A nanobody against a 25-like lysozyme family protein of Francisella philomiragia

The surface this nanobody covers is formed by a helix and the neighbouring strands, and it mixes charged side chains with valines, leucines and a tyrosine. It belongs to a 25-like lysozyme family protein from Francisella philomiragia, of which the sequence shown may be one domain. All structures and binding outcomes here are computed predictions, not experimental measurements.

Target: MAYDRETGKQINDYIANIKQQITEILQTPKTTRLKNRKYGCELYKLIDKPINEQLKREVVRIVYEAIVEQLSQVKVLQVLVEVEFGKLVIHIEFEVNNQIDNTDVAIGNIYG

Starting nanobody: EVQLVESGGGLVQAGGSLRLSCVASGIIDDDDQMAWYRQPPGNERDWVATIFLGHTNYADSVKGRFTVSRDNAKNTLYLQMNSLEPEDTATYYCWDPFDRIWGQGTLVTVSS

Structure prediction before any mutation:
Amino acid sequence: MAYDRETGKQINDYIANIKQQITEILQTPKTTRLKNRKYGCELYKLIDKPINEQLKREVVRIVYEAIVEQLSQVKVLQVLVEVEFGKLVIHIEFEVNNQIDNTDVAIGNIYG
Amino acid sequence: EVQLVESGGGLVQAGGSLRLSCVASGIIDDDDQMAWYRQPPGNERDWVATIFLGHTNYADSVKGRFTVSRDNAKNTLYLQMNSLEPEDTATYYCWDPFDRIWGQGTLVTVSS
Repeated sequence: MAYDRETGKQINDYIANIKQQITEILQTPKTTRLKNRKYGCELYKLIDKPINEQLKREVVRIVYEAIVEQLSQVKVLQVLVEVEFGKLVIHIEFEVNNQIDNTDVAIGNIYG
Repeated sequence: EVQLVESGGGLVQAGGSLRLSCVASGIIDDDDQMAWYRQPPGNERDWVATIFLGHTNYADSVKGRFTVSRDNAKNTLYLQMNSLEPEDTATYYCWDPFDRIWGQGTLVTVSS
């Protein structure tokens, strides 16, 4: 995103920070943070399960709950799950500060 | 194979109310994301509301006036629209992100 003046740069940096926080939450197994055992998500429980429709629904639930619990400033419009070459790609569409954006997080290489 | 059918649209005066329904042909429950979008004449589809796991989110333009809800026993998603304004005139669509299925739409016209 090109910058307009200082306001545009600050907004883009903030949204980029939100995307980084989403990624870190989804890449962090719950209970690995000593000071915040609720931080992260439970996607690690799905390691080695077959990729099917039920697994995708469970991924959506886990991702959505993790984001709404830990990023109260974010409105989640939707969470989609795709399978690419044996790994899950999670697409999160969200709104923050009246701006809609999205980010992708790949699972499969993250825990293994 | 999941089909979504919207109903309840029509002509209403400004300040009026309508309740839209979206009936799913398959079983839906709290683990299924569901959303309402709308497409004003000559414009792109805009997000209206999302319901998932008992959480609801609304576009700022409808917050406080619209309420999304679901009745899992009837496989039905609702959009209660109060204090309607001419700017709410649009075709309203039910959306299932997991299955990537849109309903056919129901037209709401708000006259001044």

Residues are numbered sequentially along each chain, without an antibody numbering scheme. Every replacement is made in the binder, and each design is compared with its parent, the best design up to that point.

Design 1. D99E lengthens an acidic CDR3 residue that lies near the like charge of target Glu53. For this variant, binding to the target probably persists unchanged. Glu99 forms a salt bridge with target Arg57, while binder Gln33 loses its packing on target Gln78, so gain and loss may cancel. The starting nanobody remains the parent.

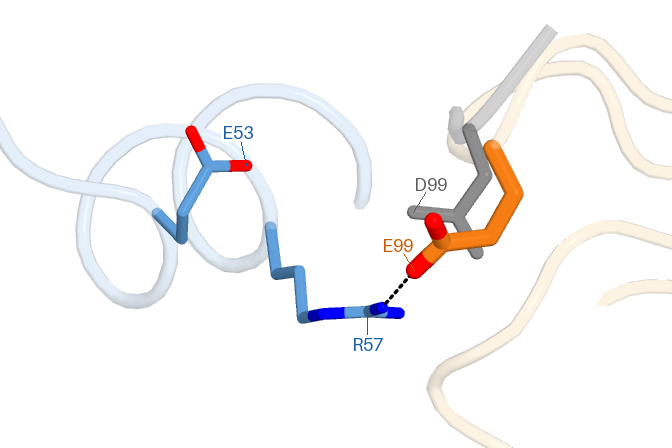
D99E beside target Glu53 and Arg57, with the old side chain gray, the new one orange and target residues blue. The close-ups each come from a single predicted structure, whose polar contacts are dashed; the text counts only contacts that most of the models share.

Design 2. R100T replaces the CDR3 arginine that forms a salt bridge with target Glu82. Set against the parent, the variant is predicted to be a far weaker binder, and it cannot be placed on the target with confidence. Threonine presumably lacks both the reach and the charge to engage the glutamate. Arg100 is kept.

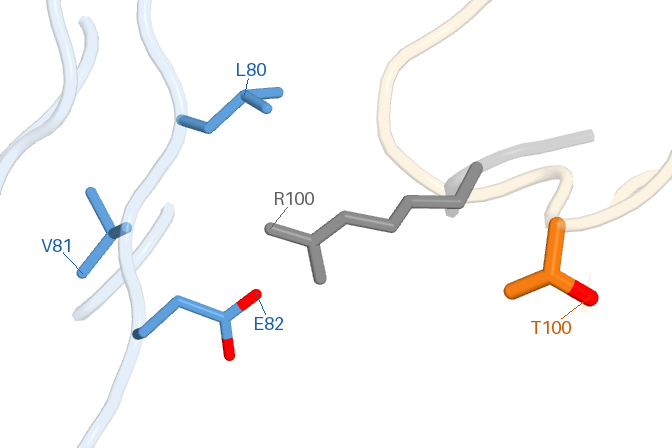
R100T laid onto the parent's pose, with target Leu80, Val81 and Glu82.

Design 3. P97F puts an aromatic ring in place of the CDR3 proline that rests against target Gln78. Introducing it sharply lowers the predicted affinity and leaves the binding mode uncertain. Phenylalanine may be too bulky here, or the loop may need proline's restricted backbone. Pro97 stays.

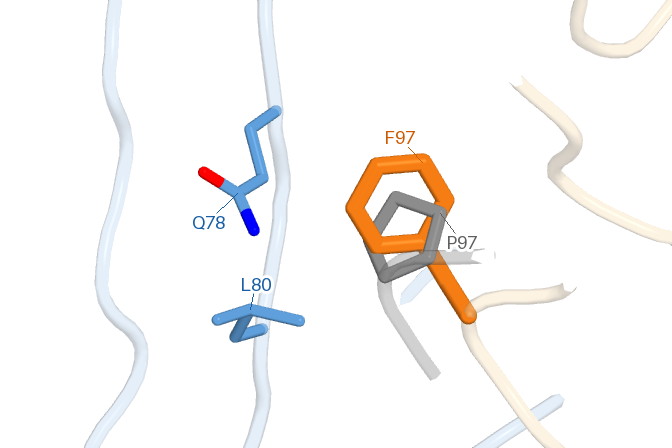
P97F with target Gln78 and Leu80.

Design 4. R100I exchanges the partner of target Glu82 for a branched hydrocarbon. Swap in isoleucine and the binder is expected to end up much weaker, again without a reliable pose. Neither a polar nor a nonpolar neutral residue substitutes for Arg100, which suggests that the ion pair matters. The parent is unchanged.

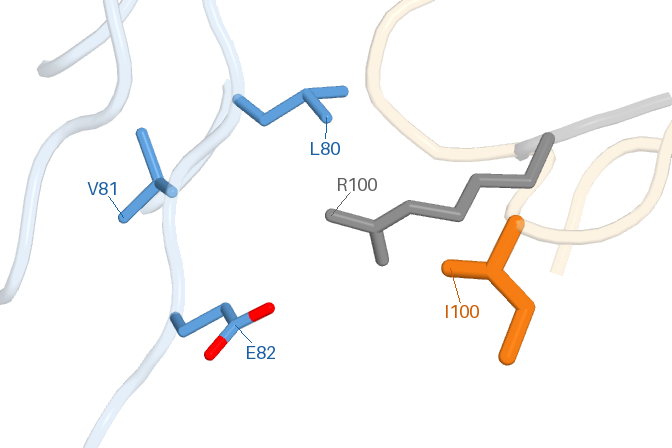
R100I with target Leu80, Val81 and Glu82.

Design 5. L53R replaces a CDR2 leucine that packs against Arg61 and Glu65 of the target helix. For this variant, the computed strength of binding grows. Arg53 still lies against Arg61, despite their like charges, and adds a salt bridge to Glu65. A long, positive side chain probably suits this spot because it preserves the packing while complementing the nearby acid. This design becomes the parent.

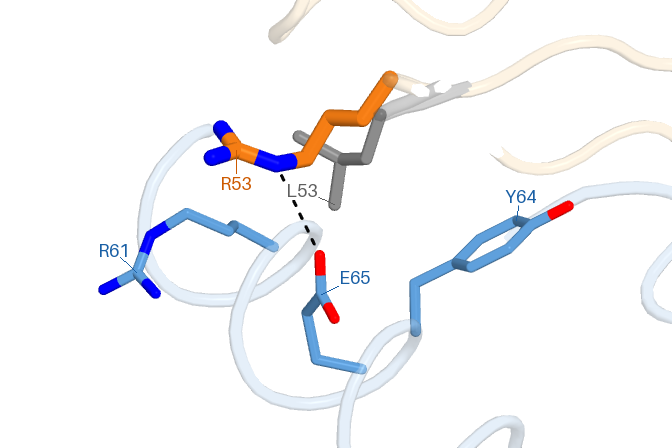
L53R with target Arg61, Tyr64 and Glu65.

Design 6. T56I/N57A/D99R alters CDR2 and CDR3 together. In the parent, binder Thr56 and Asp99 have no steady contacts, while Asn57 packs on target Lys75 and hydrogen-bonds to the backbone of Val76. For the triple variant, binding probably improves. Ile56 makes no lasting contact, Ala57 only grazes Lys75 and Val76, Arg99 sits near the like charge of target Arg57, and binder Arg53 loses its bridge to Glu65. These contacts do not explain the gain, and no single replacement can be credited. All three are carried forward.

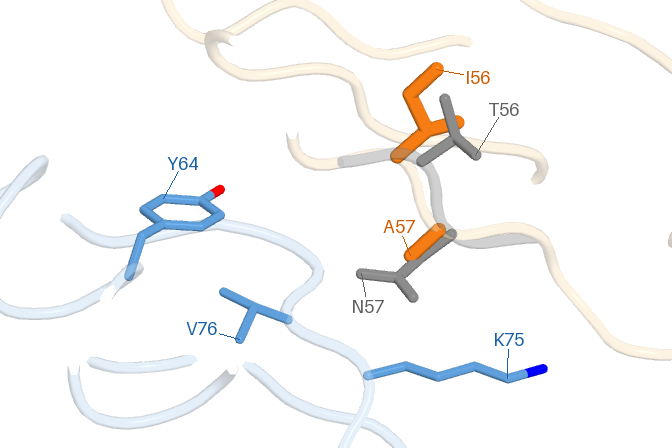
T56I and N57A with target Tyr64, Lys75 and Val76.

Design 7. F98V shrinks the CDR3 side chain that lies against target Arg57 and Val60. Relative to the parent, the variant is a far weaker binder in the prediction. Val98 packs on target Lys56 instead. Elsewhere, binder Asp29 and Arg53 gain salt bridges to Arg57 and Glu65, binder Trp47 loses contact with target Lys75, and binder Lys63 approaches that same positive residue. The new ion pairs apparently cannot make up for a broad ring covering the helix. Phe98 is retained.

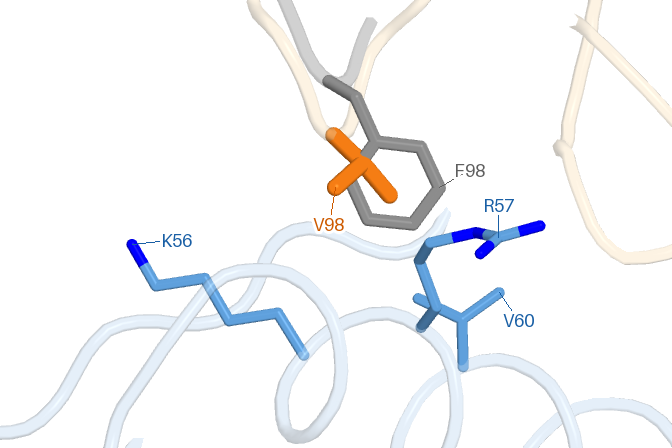
F98V with target Lys56, Arg57 and Val60.

Design 8. F52L removes the CDR2 ring that packs on target Val60, Arg61 and Tyr64. Introducing leucine keeps the predicted affinity about where it was. Leu52 holds Arg61 and Tyr64 but no longer reaches Val60. Binder Thr50 takes up packing on Tyr64 as Gln33 loses its packing and hydrogen bond there, and binder Asp29 and Arg53 pair with Arg57 and Glu65. An aliphatic residue thus seems adequate, perhaps helped by these adjustments. The parent keeps Phe52.

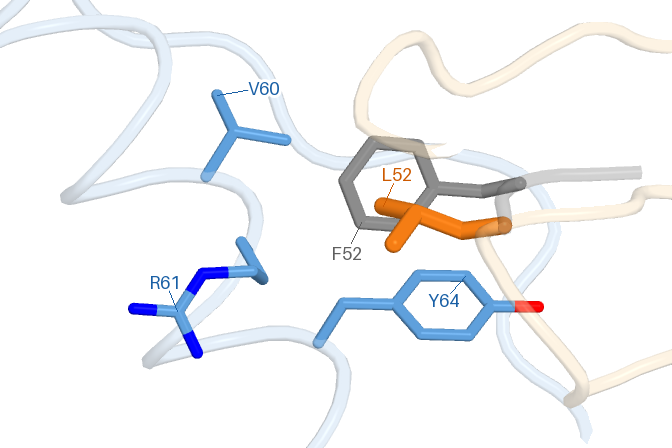
F52L with target Val60, Arg61 and Tyr64.

Design 9. A59Q enlarges a CDR2 residue that only brushes target Lys75. With glutamine swapped in, the nanobody is expected to bind much like the parent. The contact remains marginal, so the longer side chain seems to find nothing to hold. It is not adopted.

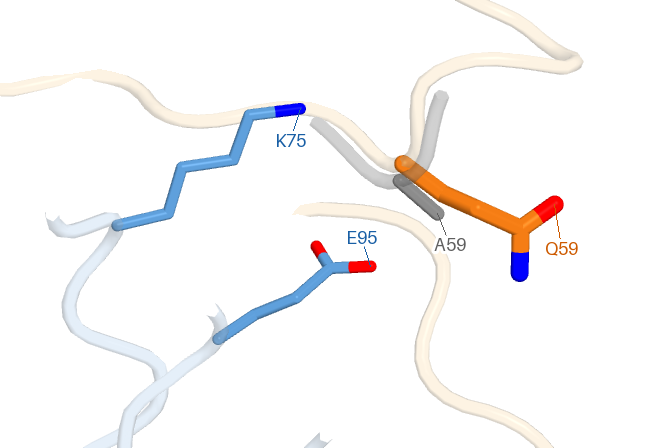
A59Q with target Lys75 and Glu95.

Design 10. A59S adds a hydroxyl to the same alanine at the fringe of target Lys75. For this variant, the modelled strength of binding persists. Serine makes no more of the contact than glutamine does, suggesting a tolerant position at the rim. Ala59 stays.

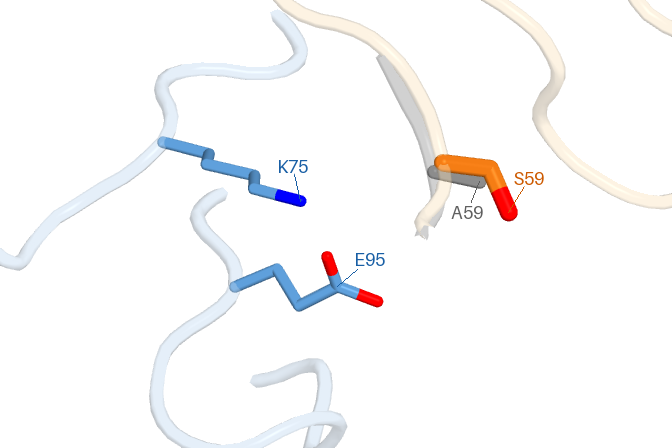
A59S with target Lys75 and Glu95.

Design 11. R53K changes the positive CDR2 residue, which in the current parent packs on target Arg61 without a steady salt bridge. For the lysine variant, binding probably stays about the same. Lys53 preserves that packing, consistent with length and charge mattering more than arginine's particular head group. Arg53 is kept.

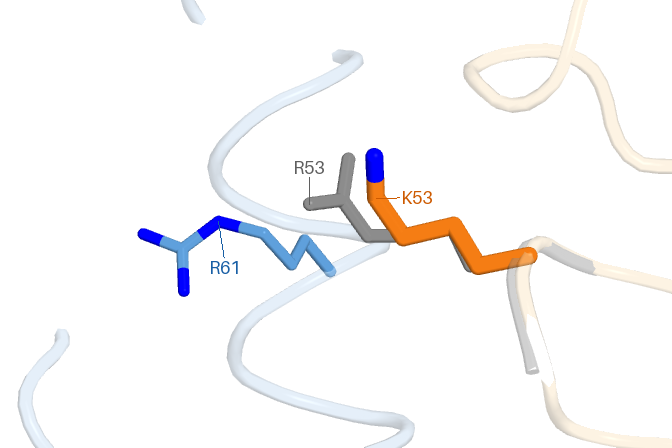
R53K with target Arg61.

Design 12. D29I makes a CDR1 aspartate hydrophobic at a position with no steady target contact. Set against the parent, the variant is predicted to be a stronger binder. Ile29 also stays clear of the target, but binder Arg53 regains its bridge to Glu65, while Gln33 loses its hydrogen bond to target Tyr64. The effect may be indirect, through loop shape or overall charge; the bridge is a doubtful explanation, since it also returns in designs 7 and 8. This design is the new parent.

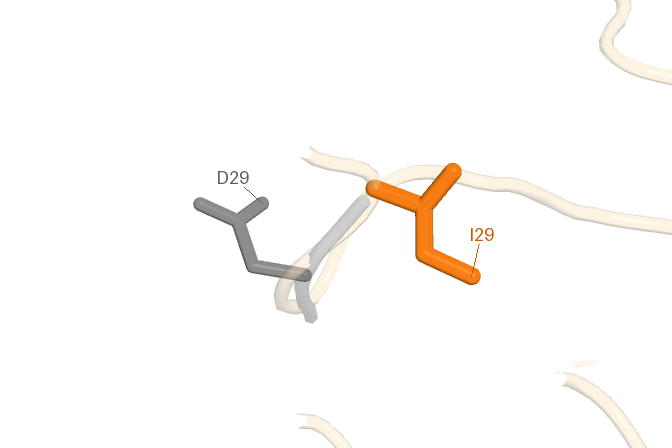
D29I, with no target residue near enough to be drawn.

Design 13. W95T replaces the CDR3 tryptophan that hydrogen-bonds to target Gln78. Introducing threonine lowers the computed affinity. Thr95 has no stable contact with the target, and like charges draw together elsewhere: binder Arg53 with target Arg61, and binder Asp60 with target Glu95. Threonine is probably too short to reproduce the indole's hydrogen bond. Trp95 is retained.

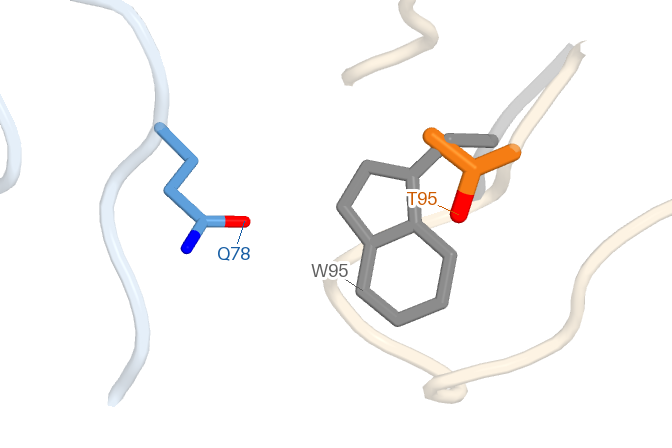
W95T with target Gln78.

Design 14. F52W/P97Y/F98Y enlarges three packing residues. Binder Phe52 lies on target Val60, Arg61 and Tyr64, Pro97 on Gln78, and Phe98 on Glu53, Lys56 and Arg57. Swap in all three and the binder is predicted to end up far weaker, with no dependable pose. Crowding is plausible, and design 3 casts suspicion on an aromatic at position 97, but the individual effects cannot be separated. None is carried forward.

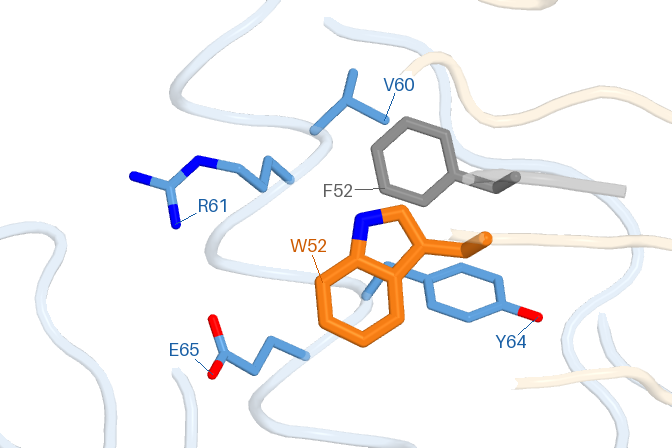
F52W with target Val60, Arg61, Tyr64 and Glu65.

Design 15. W95S puts a very small polar residue in place of the tryptophan bonded to target Gln78. For this variant, the predicted strength of binding shrinks greatly. Serine, like threonine, fails to engage the target. Its larger penalty suggests that bulk also counts here, perhaps by supporting the loop. The parent stands.

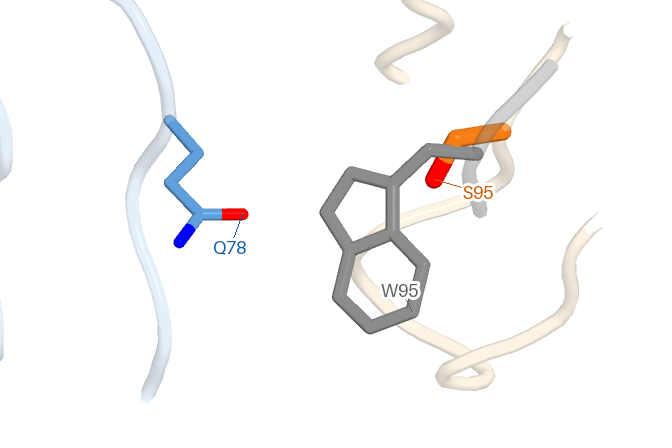
W95S with target Gln78.

Design 16. D30G removes a CDR1 side chain that makes no consistent contact with the target. For this variant, binding is probably unchanged. Gly30 makes no contact either, and the result suggests that simply removing an acid from this loop is not enough to help. Asp30 stays.

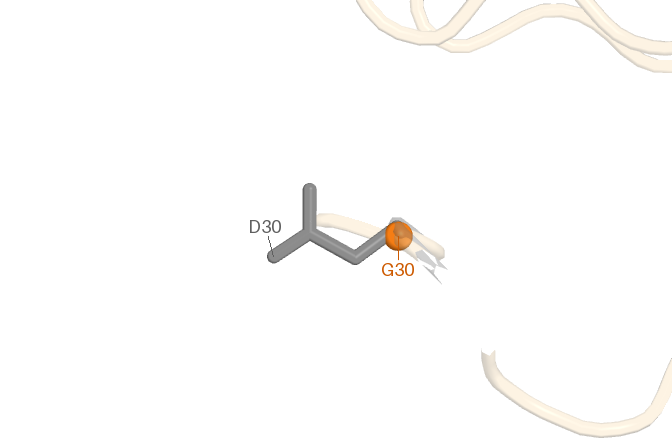
D30G, with no target residue close enough to show.

Design 17. D32N neutralizes the CDR1 aspartate that forms a salt bridge with target Arg57. Compared with the parent, the variant is expected to be a much weaker binder. Asn32 holds no steady contact and the nanobody shifts on the target, parting binder Arg53 from Glu65 and binder His55 from Val68. Because asparagine nearly matches aspartate in shape, the charge is probably what anchors this pose. Asp32 is kept.

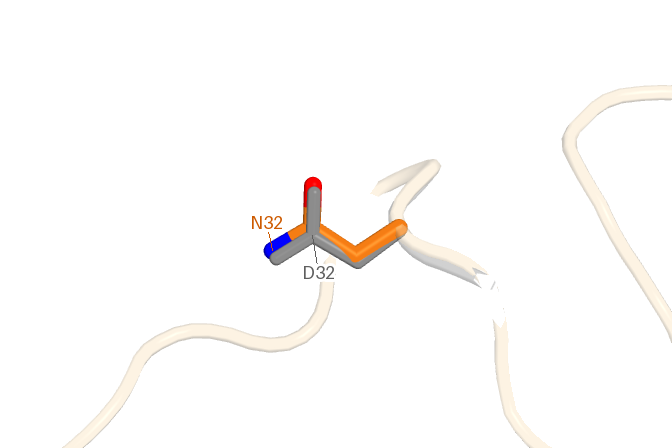
D32N, with the parent laid onto the variant's pose and no target residue within drawing range.

The best design overall is design 12, which carries D29I/L53R/T56I/N57A/D99R. It has a confidently modelled interface and is predicted to bind far better than the starting nanobody.

Final nanobody: EVQLVESGGGLVQAGGSLRLSCVASGIIIDDDQMAWYRQPPGNERDWVATIFRGHIAYADSVKGRFTVSRDNAKNTLYLQMNSLEPEDTATYYCWDPFRRIWGQGTLVTVSS

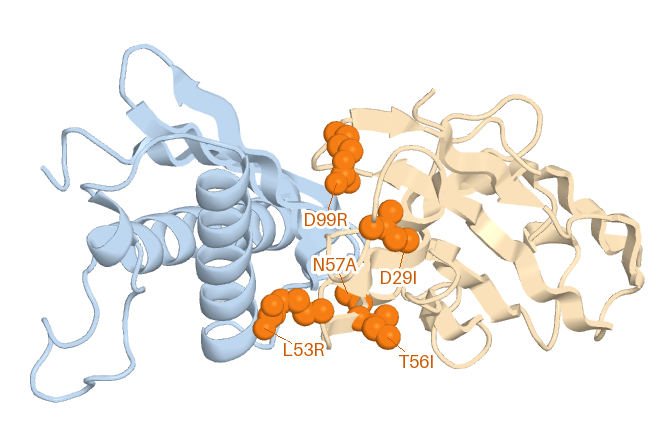
The whole final complex, with the target pale blue, the binder pale orange and the side chains that differ from the start as orange spheres.

Against this target, the predictions favor a binder with complementary charges at two sites: aspartate at position 32 for target Arg57, and arginine at 100 for target Glu82. Along the target helix they favor phenylalanine at 98, a hydrophobic residue such as phenylalanine or leucine at 52, and arginine or lysine at 53, beside Arg61 and Glu65. Target Gln78 is best met by the binder's Trp95 and Pro97. Binder Gln33, Thr50 and Tyr58 hydrogen-bond to the target strand at Val79, Leu77 and Lys75, supported by packing from Trp47 and a salt bridge from Asp60, although none of these positions is varied.

Isoleucine at binder position 29 is favored without a direct contact, and Ile56, Ala57 and Arg99 are supported only as a set. Positions 30 and 59 tolerate the replacements tried. The predictions argue against neutralizing position 32 or 100, shrinking 95 or 98, and placing an aromatic ring at 97.